The target was a DUF3224 domain-containing protein.

Target sequence: MVLTGAEFDEVGTITYAGRGSLKFTTVGVGHMGPSAVSGLNHGAVIWRITEGDGEFSGATGLITSNFTFSEQGDVVDNEYVRIYTP

Starting nanobody, numbered sequentially along the chain: QVQLQESGGGLVQAGGSLRLSCAASGGSLIGYRMAWFRQAPGKAREFAAGINWRGDDTDYEDSVKGRFTISRDNAKNTMYLQMNSLKPEDTAVYYCAAAFSPHPTGKFRPSANSYWGKGTQVTVSS

The two are predicted to dock like this:
């Protein structure tokens, strides 16, 4: 396994049209590097929900992204999400 | 190592337009979120516009929304800022920035791992 890879720190907003939105920041660092599958990089990151509005007002929780990133920039993202509302 | 170079700055009358370019060399910008920041005389460097690596999600500081358009051409390894309806308060050094951010959603956040251009001067006269 190659130890080199890209670290990243992401923040943002996920909008669910007609429902509301969630703001997030990165827990620790995200990481992406080469995988055993030719032409695919593999990565993971944990996002913490920092704020919600609409249906998500007062929301807390975590989003874990397990994703691939191809040499052409295609992303397949399998997310695990737990959201807690008041 | 990625190097960023801005171009397209200059002097323009209020109400005019400019198009800034930011070209990258030494590496691909695929997977890189990009942004334009600006620094007016005597002020802190401030976010103006950002774009995800795919080019399909953009965000703008309120004072430029509707007047500025950020875009990118990944095949040319270049980002653009179309600035219309320019005002004297848009006078600043404009910097392009890039940070690795593989997810299409999100916003630009400067970090120690960000790449920055040297800046290009935009001056808007009355």
């Amino acid at each position: 396994m190659v130890l080199t890879g890209a670290e990243f720190d992401e923040v943002g907003t996920i909008t669910y049209a007609g429902r509301g939105s969630l703001k997030f920041t990165t827990v620790g660092v995200g990481h992406m590097g080469p995988s055993a599958v030719s032409g695919l990089n593999h990565g993971a990151v944990i996002w913490r929900i920092t704020e919600g509005d609409g249906e998500f007002s007062g929301a807390t929780g975590l989003i874990t992204s397990n994703f691939t990133f191809s040499e052409q920039g295609d992303v397949v993202d399998n997310e695990y999400v737990r959201i807690y509302t008041p | 190592q990625v190097q960023l170079q801005e171009s397209g700055g200059g002097l323009v009358q209020a109400g005019g337009s400019l198009r800034l370019s930011c070209a990258a060399s030494g590496g691909s910008l695929i997977g890189y979120r990009m942004a334009w920041f600006r620094q007016a005389p005597g002020k802190a460097r401030e976010f103006a516009a950002g774009i995800n690596w795919r080019g399909d999600d953009t965000d703008y500081e309120d004072s430029v929304k509707g007047r500025f358009t950020i875009s990118r051409d990944n095949a040319k390894n270049t980002m653009y800022l179309q600035m219309n309806s320019l005002k004297p308060e848009d006078t600043a050094v404009y910097y392009c920035a890039a940070a690795f951010s593989p997810h299409p959603t999100g916003k630009f956040r400067p970090s120690a791992n960000s790449y920055w251009g040297k800046g290009t001067q935009v001056t808007v006269s009355s």

All structures and binding outcomes here were predicted by computer, and none was measured.

## Round 1: W53F

We began in the binder's CDR2, where W53 lay against the target's F69 and G73. W53F was predicted to improve binding. The phenylalanine kept F69 and reached V75 instead of G73, so the smaller ring may have suited this nonpolar patch better. The mutation was carried forward.

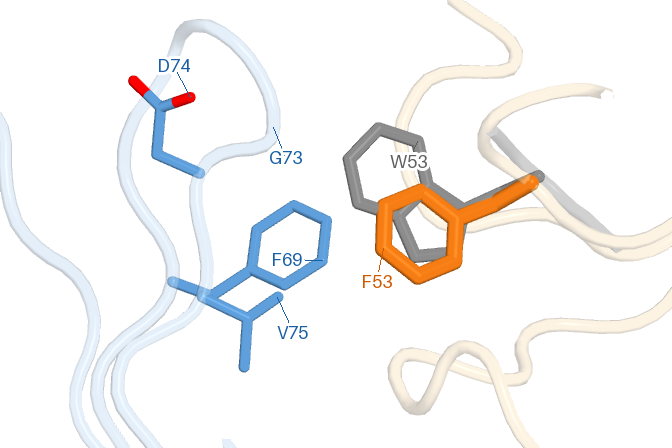
W53F near target F69, G73 and V75, with the old side chain gray, the new one orange and target residues blue. Each close-up shows one of several predicted models, with close polar atoms joined by dashes; the text goes by what most predictions agree on, which may be fewer bonds.

## Round 2: F100N

In CDR3, F100 rested on the target's A6, F8 and M32. With F100N, the binder was predicted to bind more weakly. Asparagine held only M32, probably being too small and polar to cover that hydrophobic surface. F100 stayed.

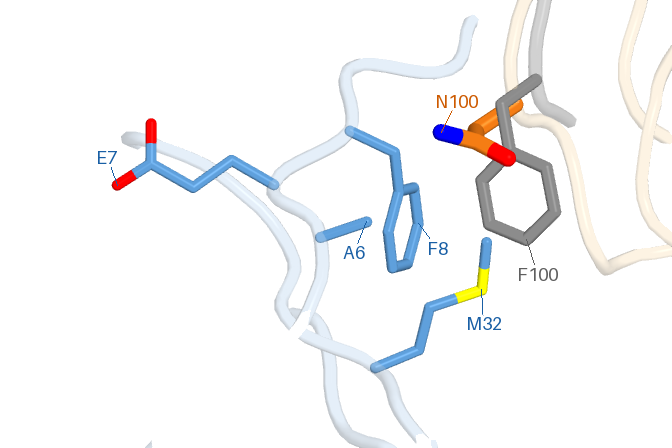
F100N with target A6, F8 and M32.

## Round 3: S101R+T105N

Also in CDR3, S101 hydrogen-bonded to the target's E10, while T105 paired backbone to backbone with target T13 and touched I14 and F24. S101R+T105N brought a large predicted loss and was dropped. Both new residues merely grazed the target, and both hydrogen bonds vanished. Arginine's charge evidently did not secure a salt bridge to E10, though either mutation could have been responsible.

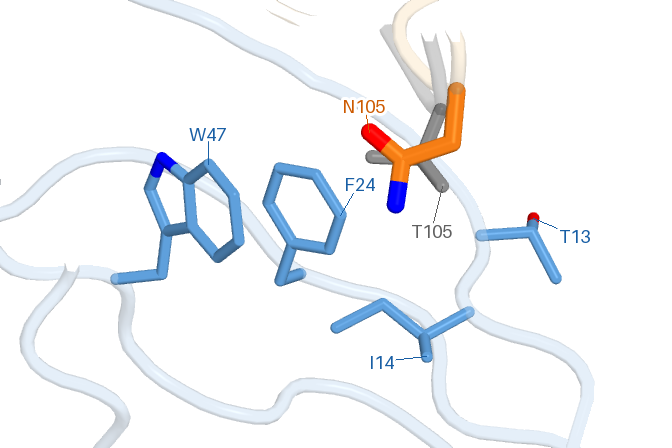
T105N with target T13, I14, F24 and W47.

## Round 4: T105H+K107R

Like T105, the binder's K107 made a backbone hydrogen bond, in its case to target V11, and it also touched G12. T105H+K107R was predicted to be tolerated, with no clear gain. Both backbone bonds survived, as one might expect of pairing that needs no particular side chain. The best design so far remained W53F.

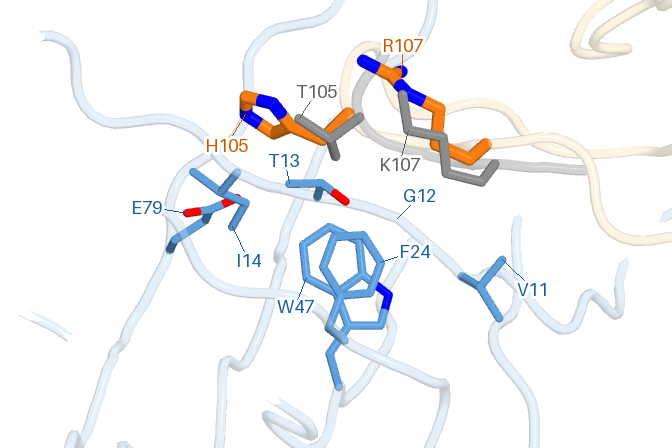
T105H+K107R with target V11, G12, T13 and I14.

## Round 5: G31L+G106A

Next came two binder glycines: G31 in CDR1 only brushed the target's F69, and G106 in CDR3 skimmed its V11 and G12. G31L+G106A gave a predicted gain.

Leucine settled against target F69, G73 and V75, and alanine met E10. Nearby, the binder's I30 and F53 left F69, with I30 moving to target Q72 and G73, while F100 picked up target F67. Filling a hydrophobic gap plausibly helped, as might stiffening the loops, but neither mutation was tested alone. Both joined W53F in the best design so far.

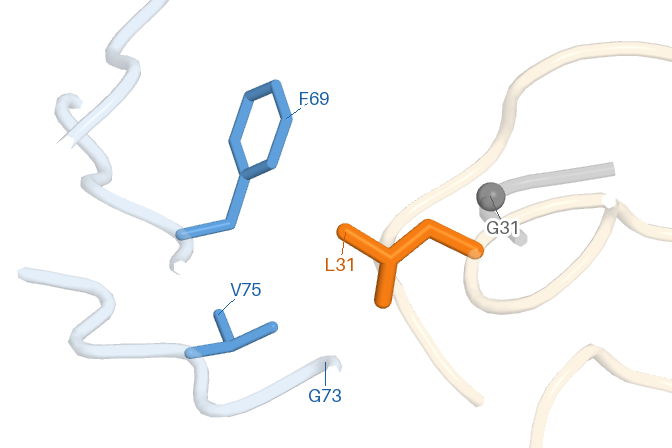
G31L with target F69, G73 and V75.

## Round 6: S101P+T105V

The binder's S101 still hydrogen-bonded to target E10, and T105 still engaged T13 and I14. S101P+T105V was predicted to impair binding severely, and was set aside. Valine kept the backbone bond and added target F24 and W47, but proline touched E10 without bonding to it, and the binder's F100 lost target F8 and F67. As in round 3, suspicion fell on replacing the serine, without proof.

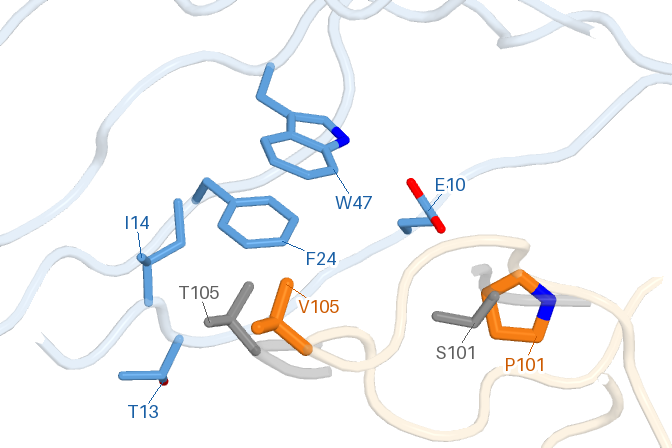
S101P+T105V with target E10, T13, I14, F24 and W47.

## Round 7: T105Y

Here T105, the binder's link to target T13 and I14, was changed alone. T105Y left predicted binding essentially unchanged. Tyrosine spread over target I14, F24 and W47 and hydrogen-bonded to E79, but gave up the backbone bond to T13. The gains and the loss may have cancelled, and threonine was retained.

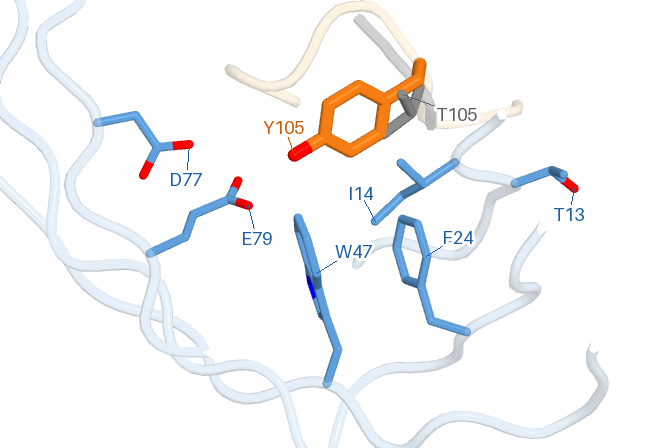
T105Y with target T13, I14, F24, W47 and E79.

## Round 8: N113P

Late in CDR3, N113 lay along the target's E7 and F8 and hydrogen-bonded to D9. N113P was predicted to be damaging. Proline stayed against E7 and F8 but had no hydrogen to donate to D9, a likely cause of the loss, along with its constrained backbone. We kept asparagine.

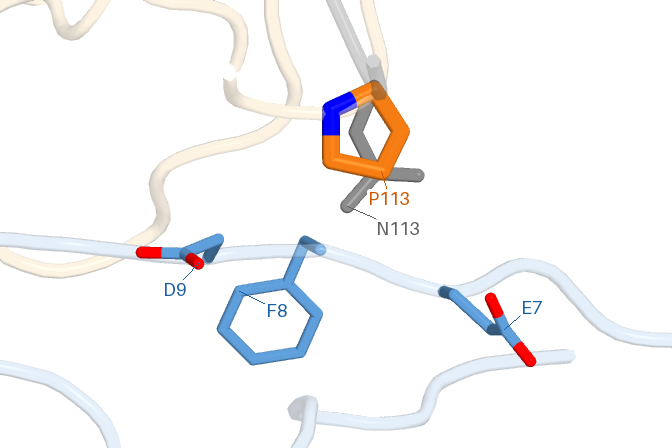
N113P with target E7, F8 and D9.

## Round 9: D57Y

D57, in CDR2, had no lasting contact with the target. The D57Y variant was predicted to bind more weakly and was not kept. Tyrosine made no lasting contact either, although the binder's N113 lost its bond to target D9. Any effect was presumably indirect.

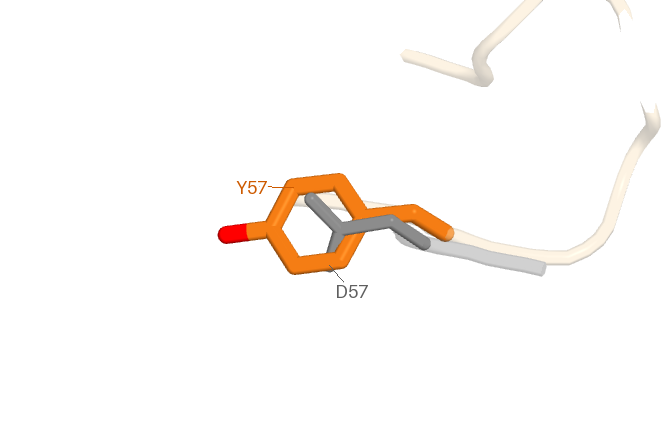
D57Y, with no target residue close enough to draw.

## Round 10: T105Y+A112S

This round altered T105, beside target T13 and I14, together with A112, a CDR3 residue without stable target contacts. For T105Y+A112S, predicted binding was about the same. Tyrosine repeated its trade of target T13 for F24, W47 and E79, and serine found no partner, apparently adding nothing. Neither was adopted.

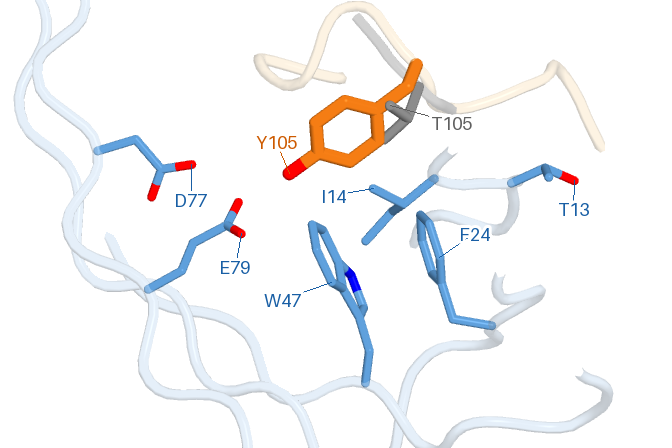
T105Y with target T13, I14, F24, W47 and E79.

## Round 11: R109I+N113R

In CDR3, R109 touched the target's V11 and hydrogen-bonded to T25, while N113 bonded to its D9. R109I+N113R was predicted to bind far more weakly and was discarded. The new arginine formed salt bridges with target E7 and D9, yet isoleucine lost the T25 bond. Exposed salt bridges often contribute little, and may not have offset that loss, though the blame could not be divided.

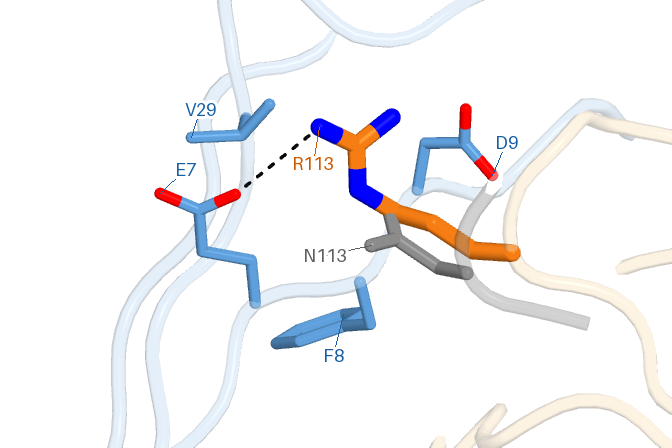
N113R with target E7, F8 and D9.

## Round 12: D57Y+T105Y

Two earlier mutations were combined, at the binder's D57, clear of the target, and T105, against target T13 and I14. D57Y+T105Y showed a predicted loss and went no further. Y105 made its familiar contacts and Y57 none. The single mutants pointed to D57Y as the cause, but the binder's N113 kept its bond this time, leaving the penalty unexplained.

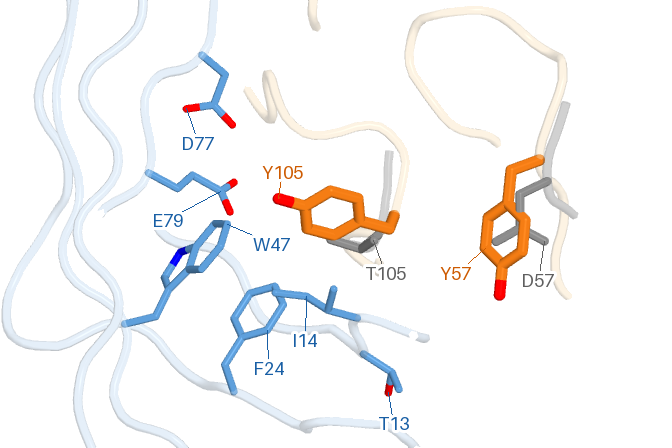
D57Y+T105Y with target I14, F24, W47 and E79.

## Round 13: L31I+F100M

The binder's L31 covered target F69, G73 and V75, and F100 by now spanned F8, M32, F67 and F69. L31I+F100M was predicted to impair binding. Isoleucine reached only F69, and methionine only A6 and M32, away from the target's aromatic rings. Shape seemed to matter beyond hydrophobicity, at one position or both, and the pair was rejected.

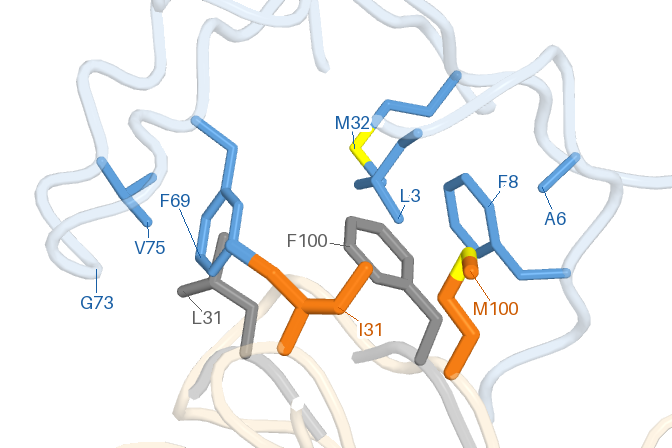
L31I+F100M with target A6, F8, M32, F69 and V75.

## Round 14: I30W+R109Q

In CDR1, I30 sat against the target's Q72 and G73, while R109 in CDR3 held its V11 and T25. A predicted loss followed I30W+R109Q, so both were left behind. Tryptophan shifted to target E71 and Q72, the binder's L31 lost G73, and glutamine kept V11 but not T25. The missing T25 bond echoed round 11, although tryptophan's bulk could also have contributed.

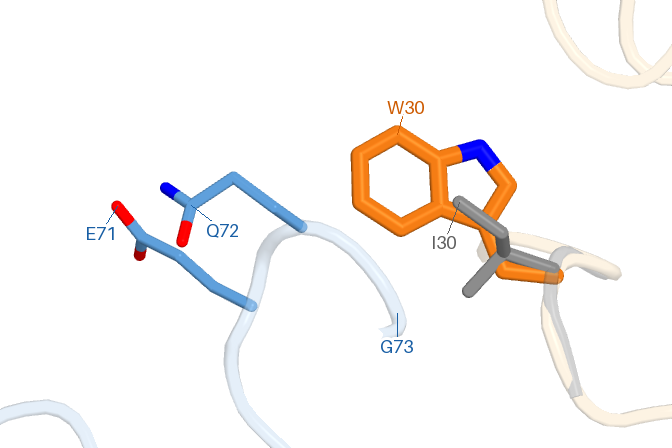
I30W with target E71, Q72 and G73.

## Round 15: P110E

P110, in CDR3, did not consistently touch the target. P110E was predicted to be damaging and was not retained. Glutamate gained no contacts, so these offered no explanation. Perhaps proline had braced the loop, or the added negative charge was unwelcome against an acidic target.

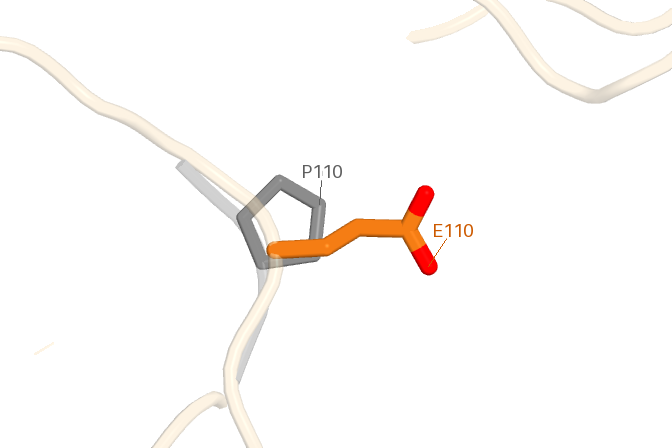
P110E, with no target residue close enough to draw.

## Round 16: P102S+H103R

In the middle of CDR3, P102 leaned on the target's F67. H103 hydrogen-bonded to target E10, S65 and D77 and nestled against W47 and F67. P102S+H103R produced a large predicted loss and was dropped.

Arginine made salt bridges with target D77 and E79, and serine's backbone bonded to E10. However, the binder shifted, both positions lost F67, and T105 lost its backbone bond to target T13. The original pair probably supplied a fit that charge could not replace.

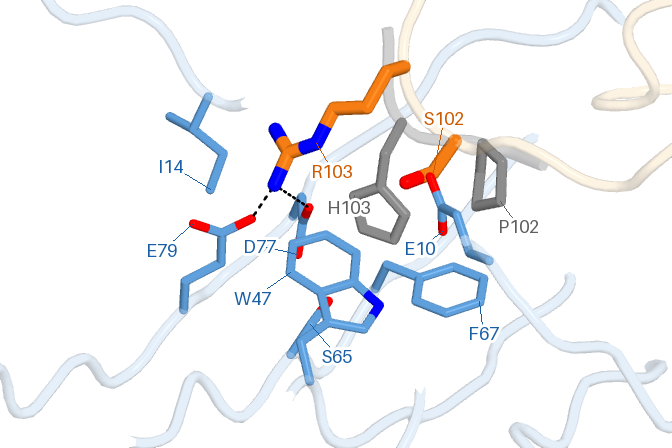
P102S+H103R with target E10, W47, S65, F67, D77 and E79.

## What the predictions favored

The best design overall came from round 5. It carried G31L+W53F+G106A and was predicted to bind much more tightly than the starting nanobody, with a confidently modelled interface.

Final sequence: QVQLQESGGGLVQAGGSLRLSCAASGGSLILYRMAWFRQAPGKAREFAAGINFRGDDTDYEDSVKGRFTISRDNAKNTMYLQMNSLKPEDTAVYYCAAAFSPHPTAKFRPSANSYWGKGTQVTVSS

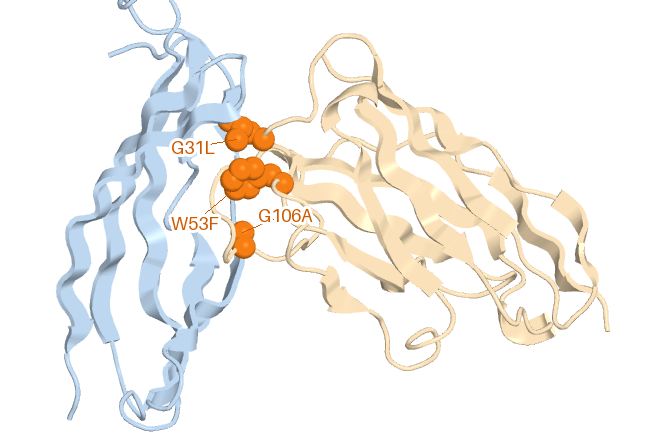
The final complex, with the target pale blue, the binder pale orange and the changed side chains as orange spheres.

The predictions favored well-fitted hydrophobic side chains over the target's nonpolar strands: binder L31 on F69, G73 and V75, with I30 alongside, and aromatic F100 on F8, M32, F67 and F69. Phenylalanine was preferred to tryptophan at binder position 53, although it ended without a steady contact.

Around the target's acidic residues, they favored compact hydrogen-bonding groups: binder S101 for E10, H103 for E10, S65 and D77, and S111 and N113 for D9. The best design also kept binder P102 against target F67, A106 against E10 and R109 bonded to T25, though these were only changed in pairs. Binder positions 105 and 107 paired with the target's backbone at T13 and V11 and allowed some side-chain variety, without predicted gain.

The predictions argued against removing the ring at binder position 100, placing proline at 101 or 113, or introducing D57Y or P110E away from the interface. Nor did they reward simple charge matching: every design with arginine at binder position 101, 103 or 113, each alongside another mutation, was predicted to bind far more weakly.